The problem at this site on a rhodanese domain-containing protein from Bacillota was how to cover a largely helical surface where leucine, valine and alanine lie among serine and threonine hydroxyls. A binder had to bury the greasy patches without leaving polar groups unpartnered.

Target sequence: MNDKKIELLTTYLSLYIDHHTVLADMQNATGKYVVLDVRNAPAQVKKDQIKGAIAMPAKDLATRIGELDPAKTYVVYDWTGGTTLGKTALLVLLSAGFEAYELAGALEGWKGMQLPVETLAD

Starting minibinder: SWRLTPRQRRVVERVENSGLFSDKALLALYIVIGELERSPDPEEAQETMEMLADALEGLLDAAQ

Computed backbone of the complex, before any changes:
Amino acid sequence: MNDKKIELLTTYLSLYIDHHTVLADMQNATGKYVVLDVRNAPAQVKKDQIKGAIAMPAKDLATRIGELDPAKTYVVYDWTGGTTLGKTALLVLLSAGFEAYELAGALEGWKGMQLPVETLAD
Amino acid sequence: SWRLTPRQRRVVERVENSGLFSDKALLALYIVIGELERSPDPEEAQETMEMLADALEGLLDAAQ
């Protein structure tokens, strides 16, 4: 019986939010989700971001946590879904009591589905 | 390879014992620790975990 593995996997999957949910919020202008770009790289390296995302480098998040609205749900993303940085940012948010998720597929998945991005100024 | 320092272990134990952190937060913590232990750059892993320990300790201290 794999009940413990099922429970762990269920909790693991609950750390993520899919692109469809985030995109629907954007398209309907519901304003429930705030997307944070937690890549530590400067704009000239990042080049672009998810449309409407707020630049919040993971290294700065704990210091800047007071800027966040506790009534919002936060969605963090890194370059890809397999990096530590997205989980680090998620951990800080959850530890501070925020409702938060990591974006399933990260920036790579979002762009691979040709979803809206915006160019970053140097 | 990087491993938890004694200070970092004490902070993790405080987190675990505090009752203030959800199952999701604890799982995220253990995933990060595991990923850092597998990091090809142990100095960067050490810096990352030290930053997290500072943040977690700050949250624990504020709750007292």
């Amino acid at each position: 019986m794999n009940d413990k593995k099922i429970e762990l996997l269920t909790t693991y999957l609950s750390l993520y939010i899919d692109h469809h949910t985030v995109l629907a919020d954007m398209q309907n202008a519901t304003g429930k989700y705030v997307v944070l770009d937690v890549r530590n790289a400067p704009a000239q390296v990042k080049k672009d971001q998810i449309k409407g995302a707020i630049a919040m480098p993971a290294k700065d998040l704990a210091t800047r946590i007071g800027e966040l609205d506790p009534a919002k749900t936060y969605v963090v993303y890194d370059w890809t879904g397999g990096t530590t940085l997205g989980k680090t940012a998620l951990l800080v948010l959850l530890s501070a009591g925020f409702e938060a998720y990591e974006l399933a597929g990260a920036l790579e998945g979002w762009k691979g589905m040709q979803l809206p991005v915006e160019t970053l100024a140097d | 390879s990087w491993r938890l320092t004694p200070r970092q272990r004490r902070v993790v134990e405080r987190v675990e014992n505090s009752g203030l952190f959800s199952d999701k937060a604890l799982l995220a913590l253990y995933i990060v620790i595991g990923e850092l232990e597998r990091s090809p750059d142990p100095e960067e892993a050490q810096e990352t975990m030290e930053m997290l320990a500072d943040a977690l300790e700050g949250l624990l201290d504020a709750a007292q």

All structures were computed, and each effect on binding was judged from a model's assessment of the interface rather than measured. Every substitution was made in the binder, on the best design so far, called the template.

## Variant 1: Ile31Phe and Leu36Phe

In the binder's second helix, Ile31 lay against target Tyr12 and Lys87, and Leu36 against target Thr84. Making both phenylalanine lowered predicted affinity. The model could not place the binder reliably; rigid rings may have been hard to accommodate.

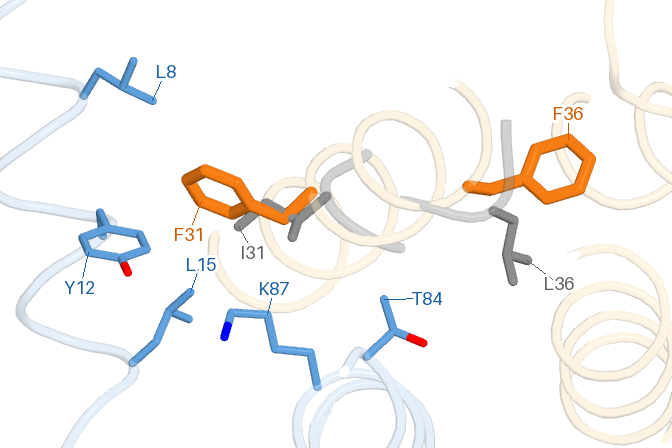
Ile31Phe and Leu36Phe near target Tyr12, Thr84 and Lys87, with old side chains gray, new ones orange and target residues blue. Here and below, any dashes link polar atoms that lie close in one sampled model; the description keeps to bonds found in a majority of the models.

## Variant 2: Ala25Ile and Ile31Tyr

On the same helix, Ala25 touched target Leu94, while Ile31 met target Tyr12 and Lys87. This variant ranked lower. Its placement was uncertain, and either enlargement could have crowded the interface.

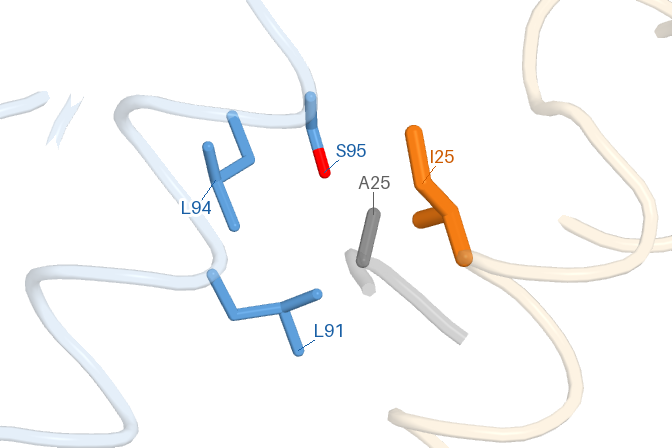
Ala25Ile beside target Leu91, Leu94 and Ser95.

## Variant 3: Val32Arg and Ala55Leu

Val32 rested on target Thr84 and Lys87, and Ala55, in the third helix, only grazed target Ala62. Computed binding went down, and no dependable arrangement emerged. An arginine so near the target's lysine may have brought charge repulsion.

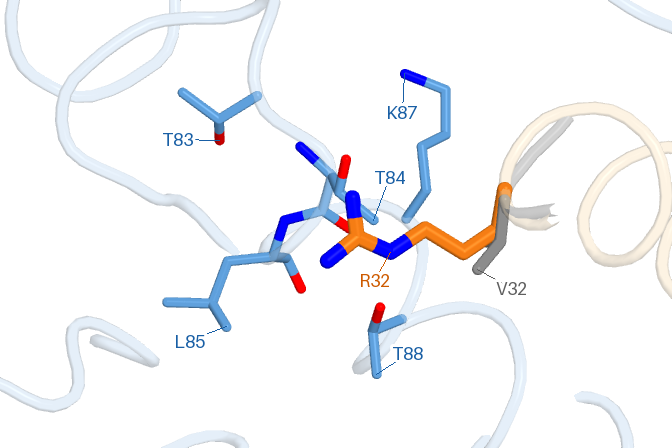
Val32Arg, overlaid on the template's pose, near target Thr84, Lys87 and Thr88.

## Variant 4: Leu27Ser and Leu59Ile

Leu27 nestled among target Leu8, Thr11, Tyr12 and Leu15, while Leu59, in the third helix, covered target Ser95 and Ala96. The pair was predicted to be deleterious. Without a trustworthy model of the complex, I could not distinguish lost nonpolar surface at 27 from altered branching at 59.

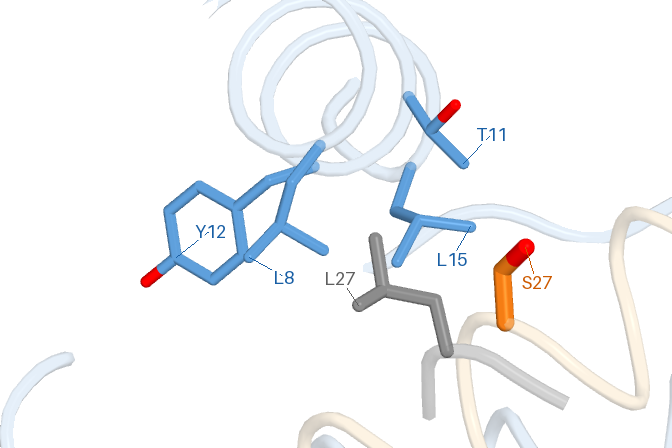
Leu27Ser among target Leu8, Thr11, Tyr12 and Leu15.

## Variant 5: Glu35Asp and Leu59Trp

Glu35, in the second helix, hydrogen-bonded to target Thr84, and Leu59 sat over target Ser95 and Ala96. Predicted affinity was higher, and both substitutions entered the template.

The shorter Asp35 kept the hydrogen bond and also nestled against Thr84, although binder Val32 lost touch with that threonine. Trp59 extended the leucine's coverage to target Val92. Either the closer polar fit or the broad indole could have supplied the gain.

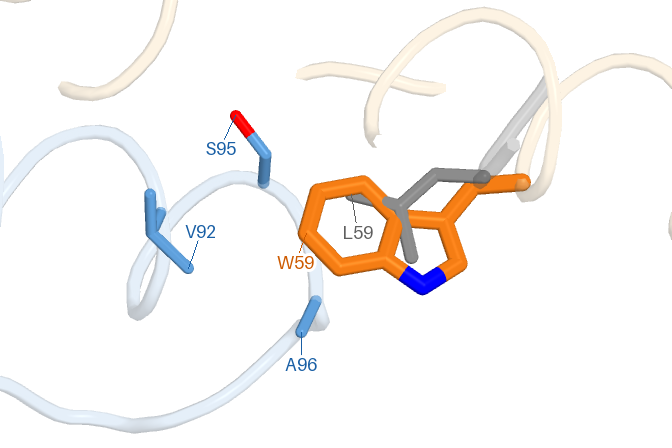
Leu59Trp over target Val92, Ser95 and Ala96.

## Variant 6: Ala55Phe and Leu56His

These third-helix neighbours made only glancing contact, Ala55 with target Ala62 and Leu56 with target Ser95. Computed binding went up sharply, and this variant became the template.

Phe55 bridged target Ala62 and Val92. His56 lay against target Leu91 and Ser95 and hydrogen-bonded to the serine, while binder Trp59 gave up Val92 and Ser95. Together they probably filled underused space with matching chemistry, a nonpolar ring for aliphatic groups and an imidazole for the hydroxyl.

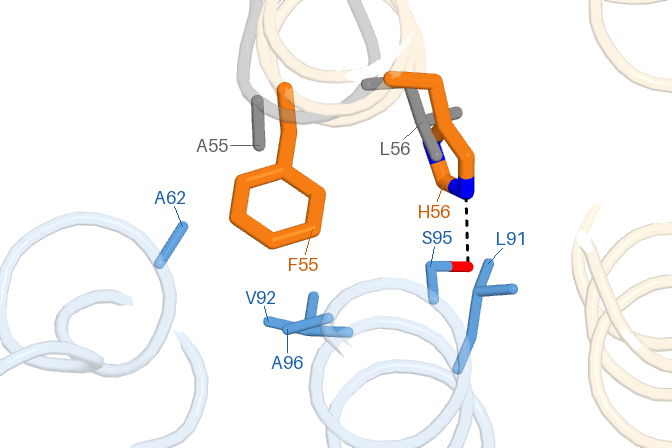
Ala55Phe and Leu56His facing target Ala62, Leu91, Val92 and Ser95.

## Variant 7: Leu36Met and Leu52Phe

Leu36 now only brushed target Thr84, whereas Leu52, in the third helix, sat against target Thr88 and Leu91. The variant ranked far lower. Met36 remained marginal, and Phe52 kept the leucine's partners while adding target Val92. The contacts did not explain the drop, though the ring may have strained the fit.

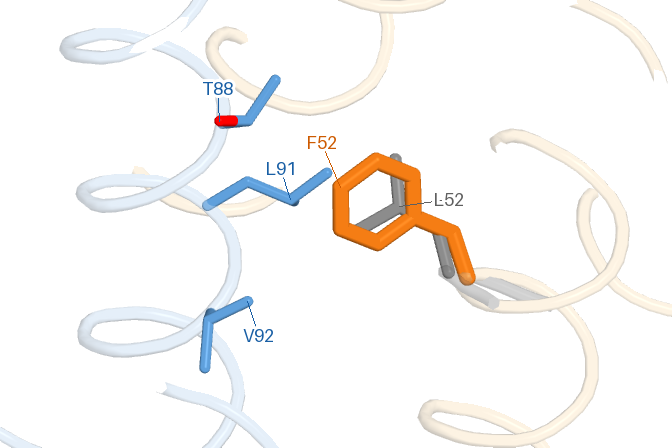
Leu52Phe against target Thr88, Leu91 and Val92.

## Variant 8: Leu29Ile and Leu52Phe

Leu29, in the second helix, shared target Leu91 with Leu52, which also touched target Thr88. Predicted affinity was much lower, and the binder's position became uncertain. A repeated large loss cast suspicion on Phe52, although it was never tested alone.

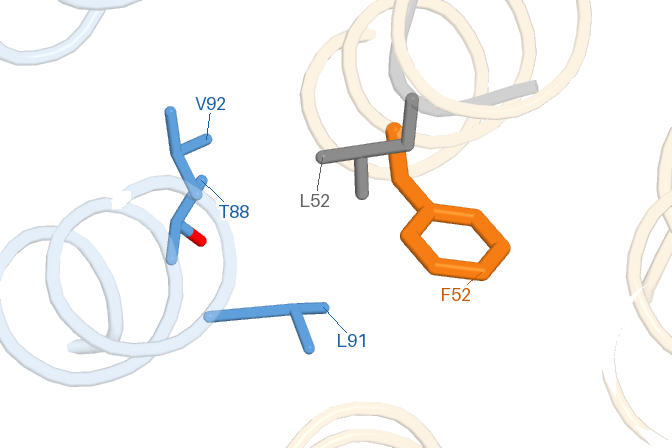
Leu52Phe near target Thr88, Leu91 and Val92.

## Variant 9: Lys24Leu and Trp59Gln

Lys24, in the second helix, hydrogen-bonded to the backbone of target Ser14 and Ala100 and lay along target Ser14, Leu15 and Leu94. Trp59 rested on target Ala96. Computed binding went down.

Leu24 retained only Leu15, and Gln59 skimmed target Ser95 and Ala96. Binder Leu27 also lost target Leu8, and binder Asp35 its hydrogen bond. Leucine has no amine to offer backbone carbonyls, which plausibly contributed.

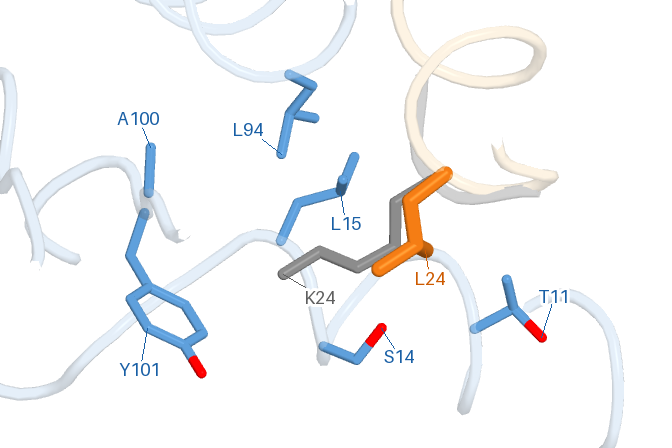
Lys24Leu near target Ser14, Leu15, Leu94 and Ala100.

## Variant 10: Leu27Glu and Ala28Val

Leu27 contacted target Leu8, Thr11, Tyr12 and Leu15, and neighbouring Ala28 touched target Leu91. The combination was predicted to be neutral, so the template stayed.

Glu27 found no lasting partner, while Val28 reached target Leu15, Leu91 and Leu94. Binder Lys24 no longer lay against target Ser14, and the Asp35 hydrogen bond disappeared. Valine's added burial may have offset these losses, or Leu27 mattered less than its contacts suggested.

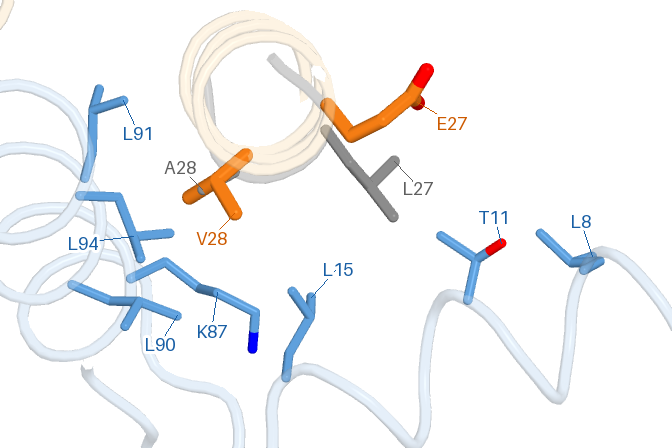
Leu27Glu and Ala28Val near target Leu8, Leu15, Leu91 and Leu94.

## Variant 11: Val32Leu and Phe55Leu

Val32 now touched target Lys87 and Leu91, and Phe55 spanned target Ala62 and Val92. Predicted affinity was about the same, and neither substitution was kept.

Leu32 met target Thr84, Lys87 and Thr88, while binder Asp35 lost Thr84 altogether and binder Trp59 regained target Ser95. Leu55 preserved the phenylalanine's partners, suggesting that nonpolar bulk mattered more there than aromaticity.

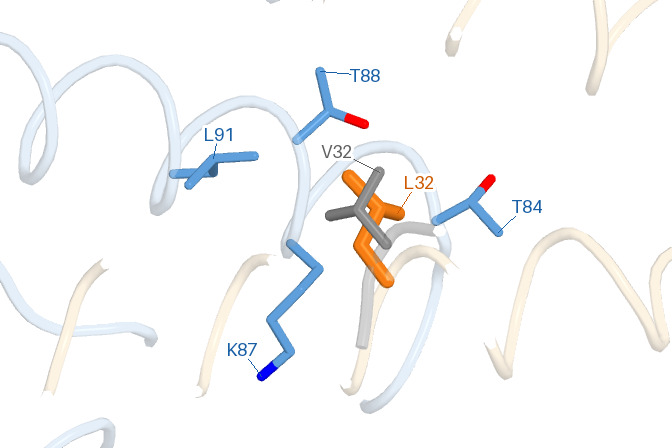
Val32Leu among target Thr84, Lys87, Thr88 and Leu91.

## Variant 12: Lys24Trp and Ile31Val

Lys24 bonded to the target backbone at Ser14 and Ala100, and Ile31 leaned on target Tyr12 and Lys87. This pair was predicted to be strongly deleterious, and the complex could not be modelled with confidence. An indole probably could not mimic lysine's flexible reach, and valine offered less surface than isoleucine.

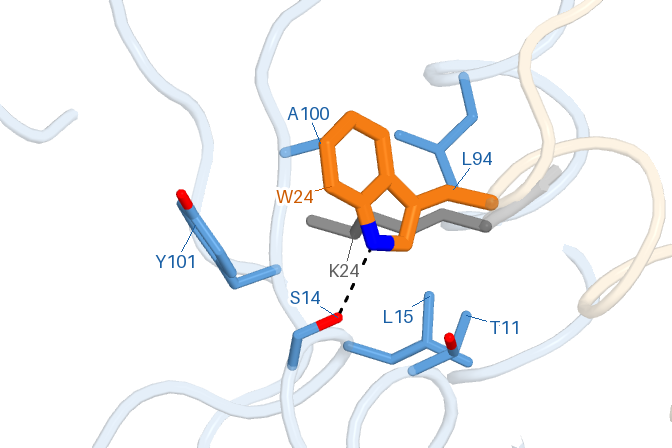
Lys24Trp near target Ser14, Leu15, Leu94 and Ala100.

## Variant 13: Leu52Val and Phe55Tyr

Leu52 covered target Thr88 and Leu91, and Phe55 covered target Ala62 and Val92. The variant ranked about level with the template, which was retained. Val52 kept only Leu91, while Tyr55 held the ring's contacts and added a hydrogen bond to the Val92 backbone. The changes may have cancelled, or both been minor.

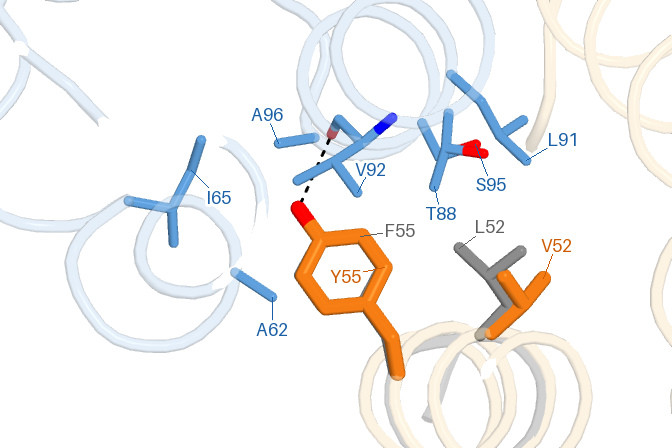
Leu52Val and Phe55Tyr facing target Ala62, Thr88, Leu91 and Val92.

## Variant 14: Ala28Met and Leu29Ile

Ala28 and Leu29 both touched target Leu91. With these replacements, computed binding went down. Ile29 kept that contact, and Met28 spread across target Leu15, Lys87, Leu90, Leu91 and Leu94. However, binder Ile31 lost Lys87 and binder Asp35 its hydrogen bond, so the long methionine may have nudged the helix aside. Isoleucine's weaker helix preference could also have contributed.

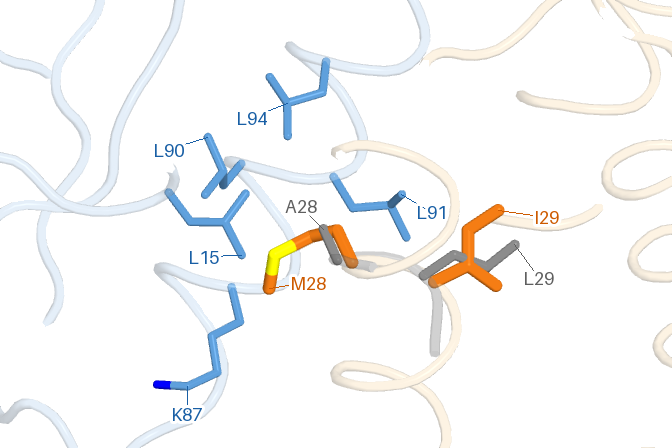
Ala28Met and Leu29Ile near target Leu15, Lys87, Leu90, Leu91 and Leu94.

## Variant 15: His56Leu and Trp59Leu

His56 touched target Leu91 and hydrogen-bonded to target Ser95, while Trp59 contacted target Ala96. Restoring both original leucines lowered predicted affinity. Leu56 scarcely reached Ser95, and Leu59 lay against that serine instead of Ala96. With binder Phe55 still present, the result implied that His56, Trp59 or both contributed in their own right.

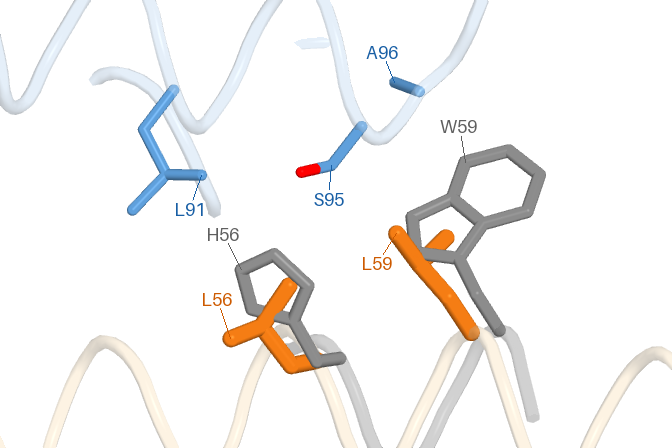
His56Leu and Trp59Leu over target Leu91, Ser95 and Ala96.

## Variant 16: Phe21Pro and Lys24Met

Phe21, in a binder loop, touched target Ser95, and Lys24 made its backbone hydrogen bonds to target Ser14 and Ala100. The variant ranked much lower.

Pro21 had no consistent target contact. Met24 kept target Leu15 and Leu94 but lost the hydrogen bonds, as did binder Asp35, while binder Trp59 regained Ser95. The missing amine was a plausible cause, though proline could also have reshaped the loop.

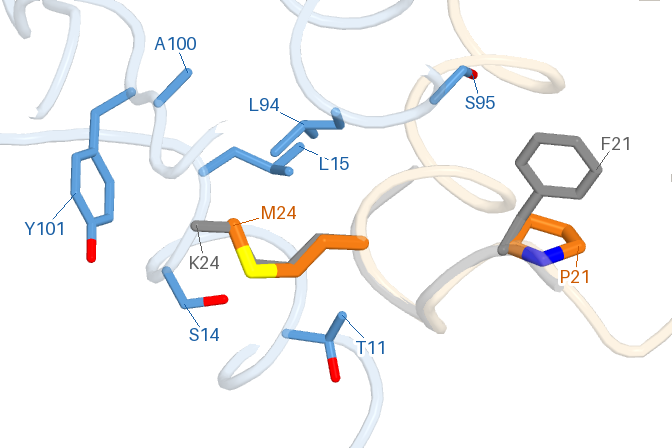
Phe21Pro and Lys24Met near target Ser14, Leu94, Ser95 and Ala100.

## What the target wants

The best design was variant 6, carrying Glu35Asp, Ala55Phe, Leu56His and Leu59Trp. It ranked far above the starting binder, and its interface was predicted with confidence.

Final sequence: SWRLTPRQRRVVERVENSGLFSDKALLALYIVIGDLERSPDPEEAQETMEMLADFHEGWLDAAQ

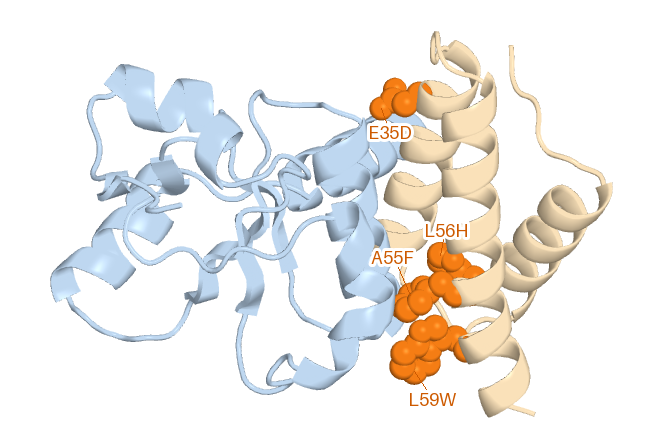
The final complex, with the target pale blue, the binder pale orange and side chains that differ from the start as orange spheres.

The predictions favored a nonpolar core around target Leu91, formed by binder Ala28, Leu29, Val32 and Leu52, with Ala25 on target Leu94 and Ile31 against target Tyr12 and Lys87. Along the third helix they favored a sizeable hydrophobic residue at 55 to span target Ala62 and Val92, with leucine and tyrosine appearing comparable to phenylalanine. Beside it, they favored histidine at 56 to partner target Ser95 and tryptophan at 59 over target Ala96.

At the edges, the predictions favored keeping Lys24 for the target backbone at Ser14 and Ala100, since every variant replacing it ranked lower. Binder Asp35 suited target Thr84, but its hydrogen bond, like the contacts of binder Leu27, could be lost in neutral variants.

Because substitutions always came in pairs, the cautions remain inferences. The predictions argued against phenylalanine at 52, aromatic rings or valine at 31, and isoleucine at 29, and more tentatively against arginine at 32, methionine at 28 and proline at 21. Added bulk was favored where the binder had scarcely reached the target, but seldom where it already fitted closely.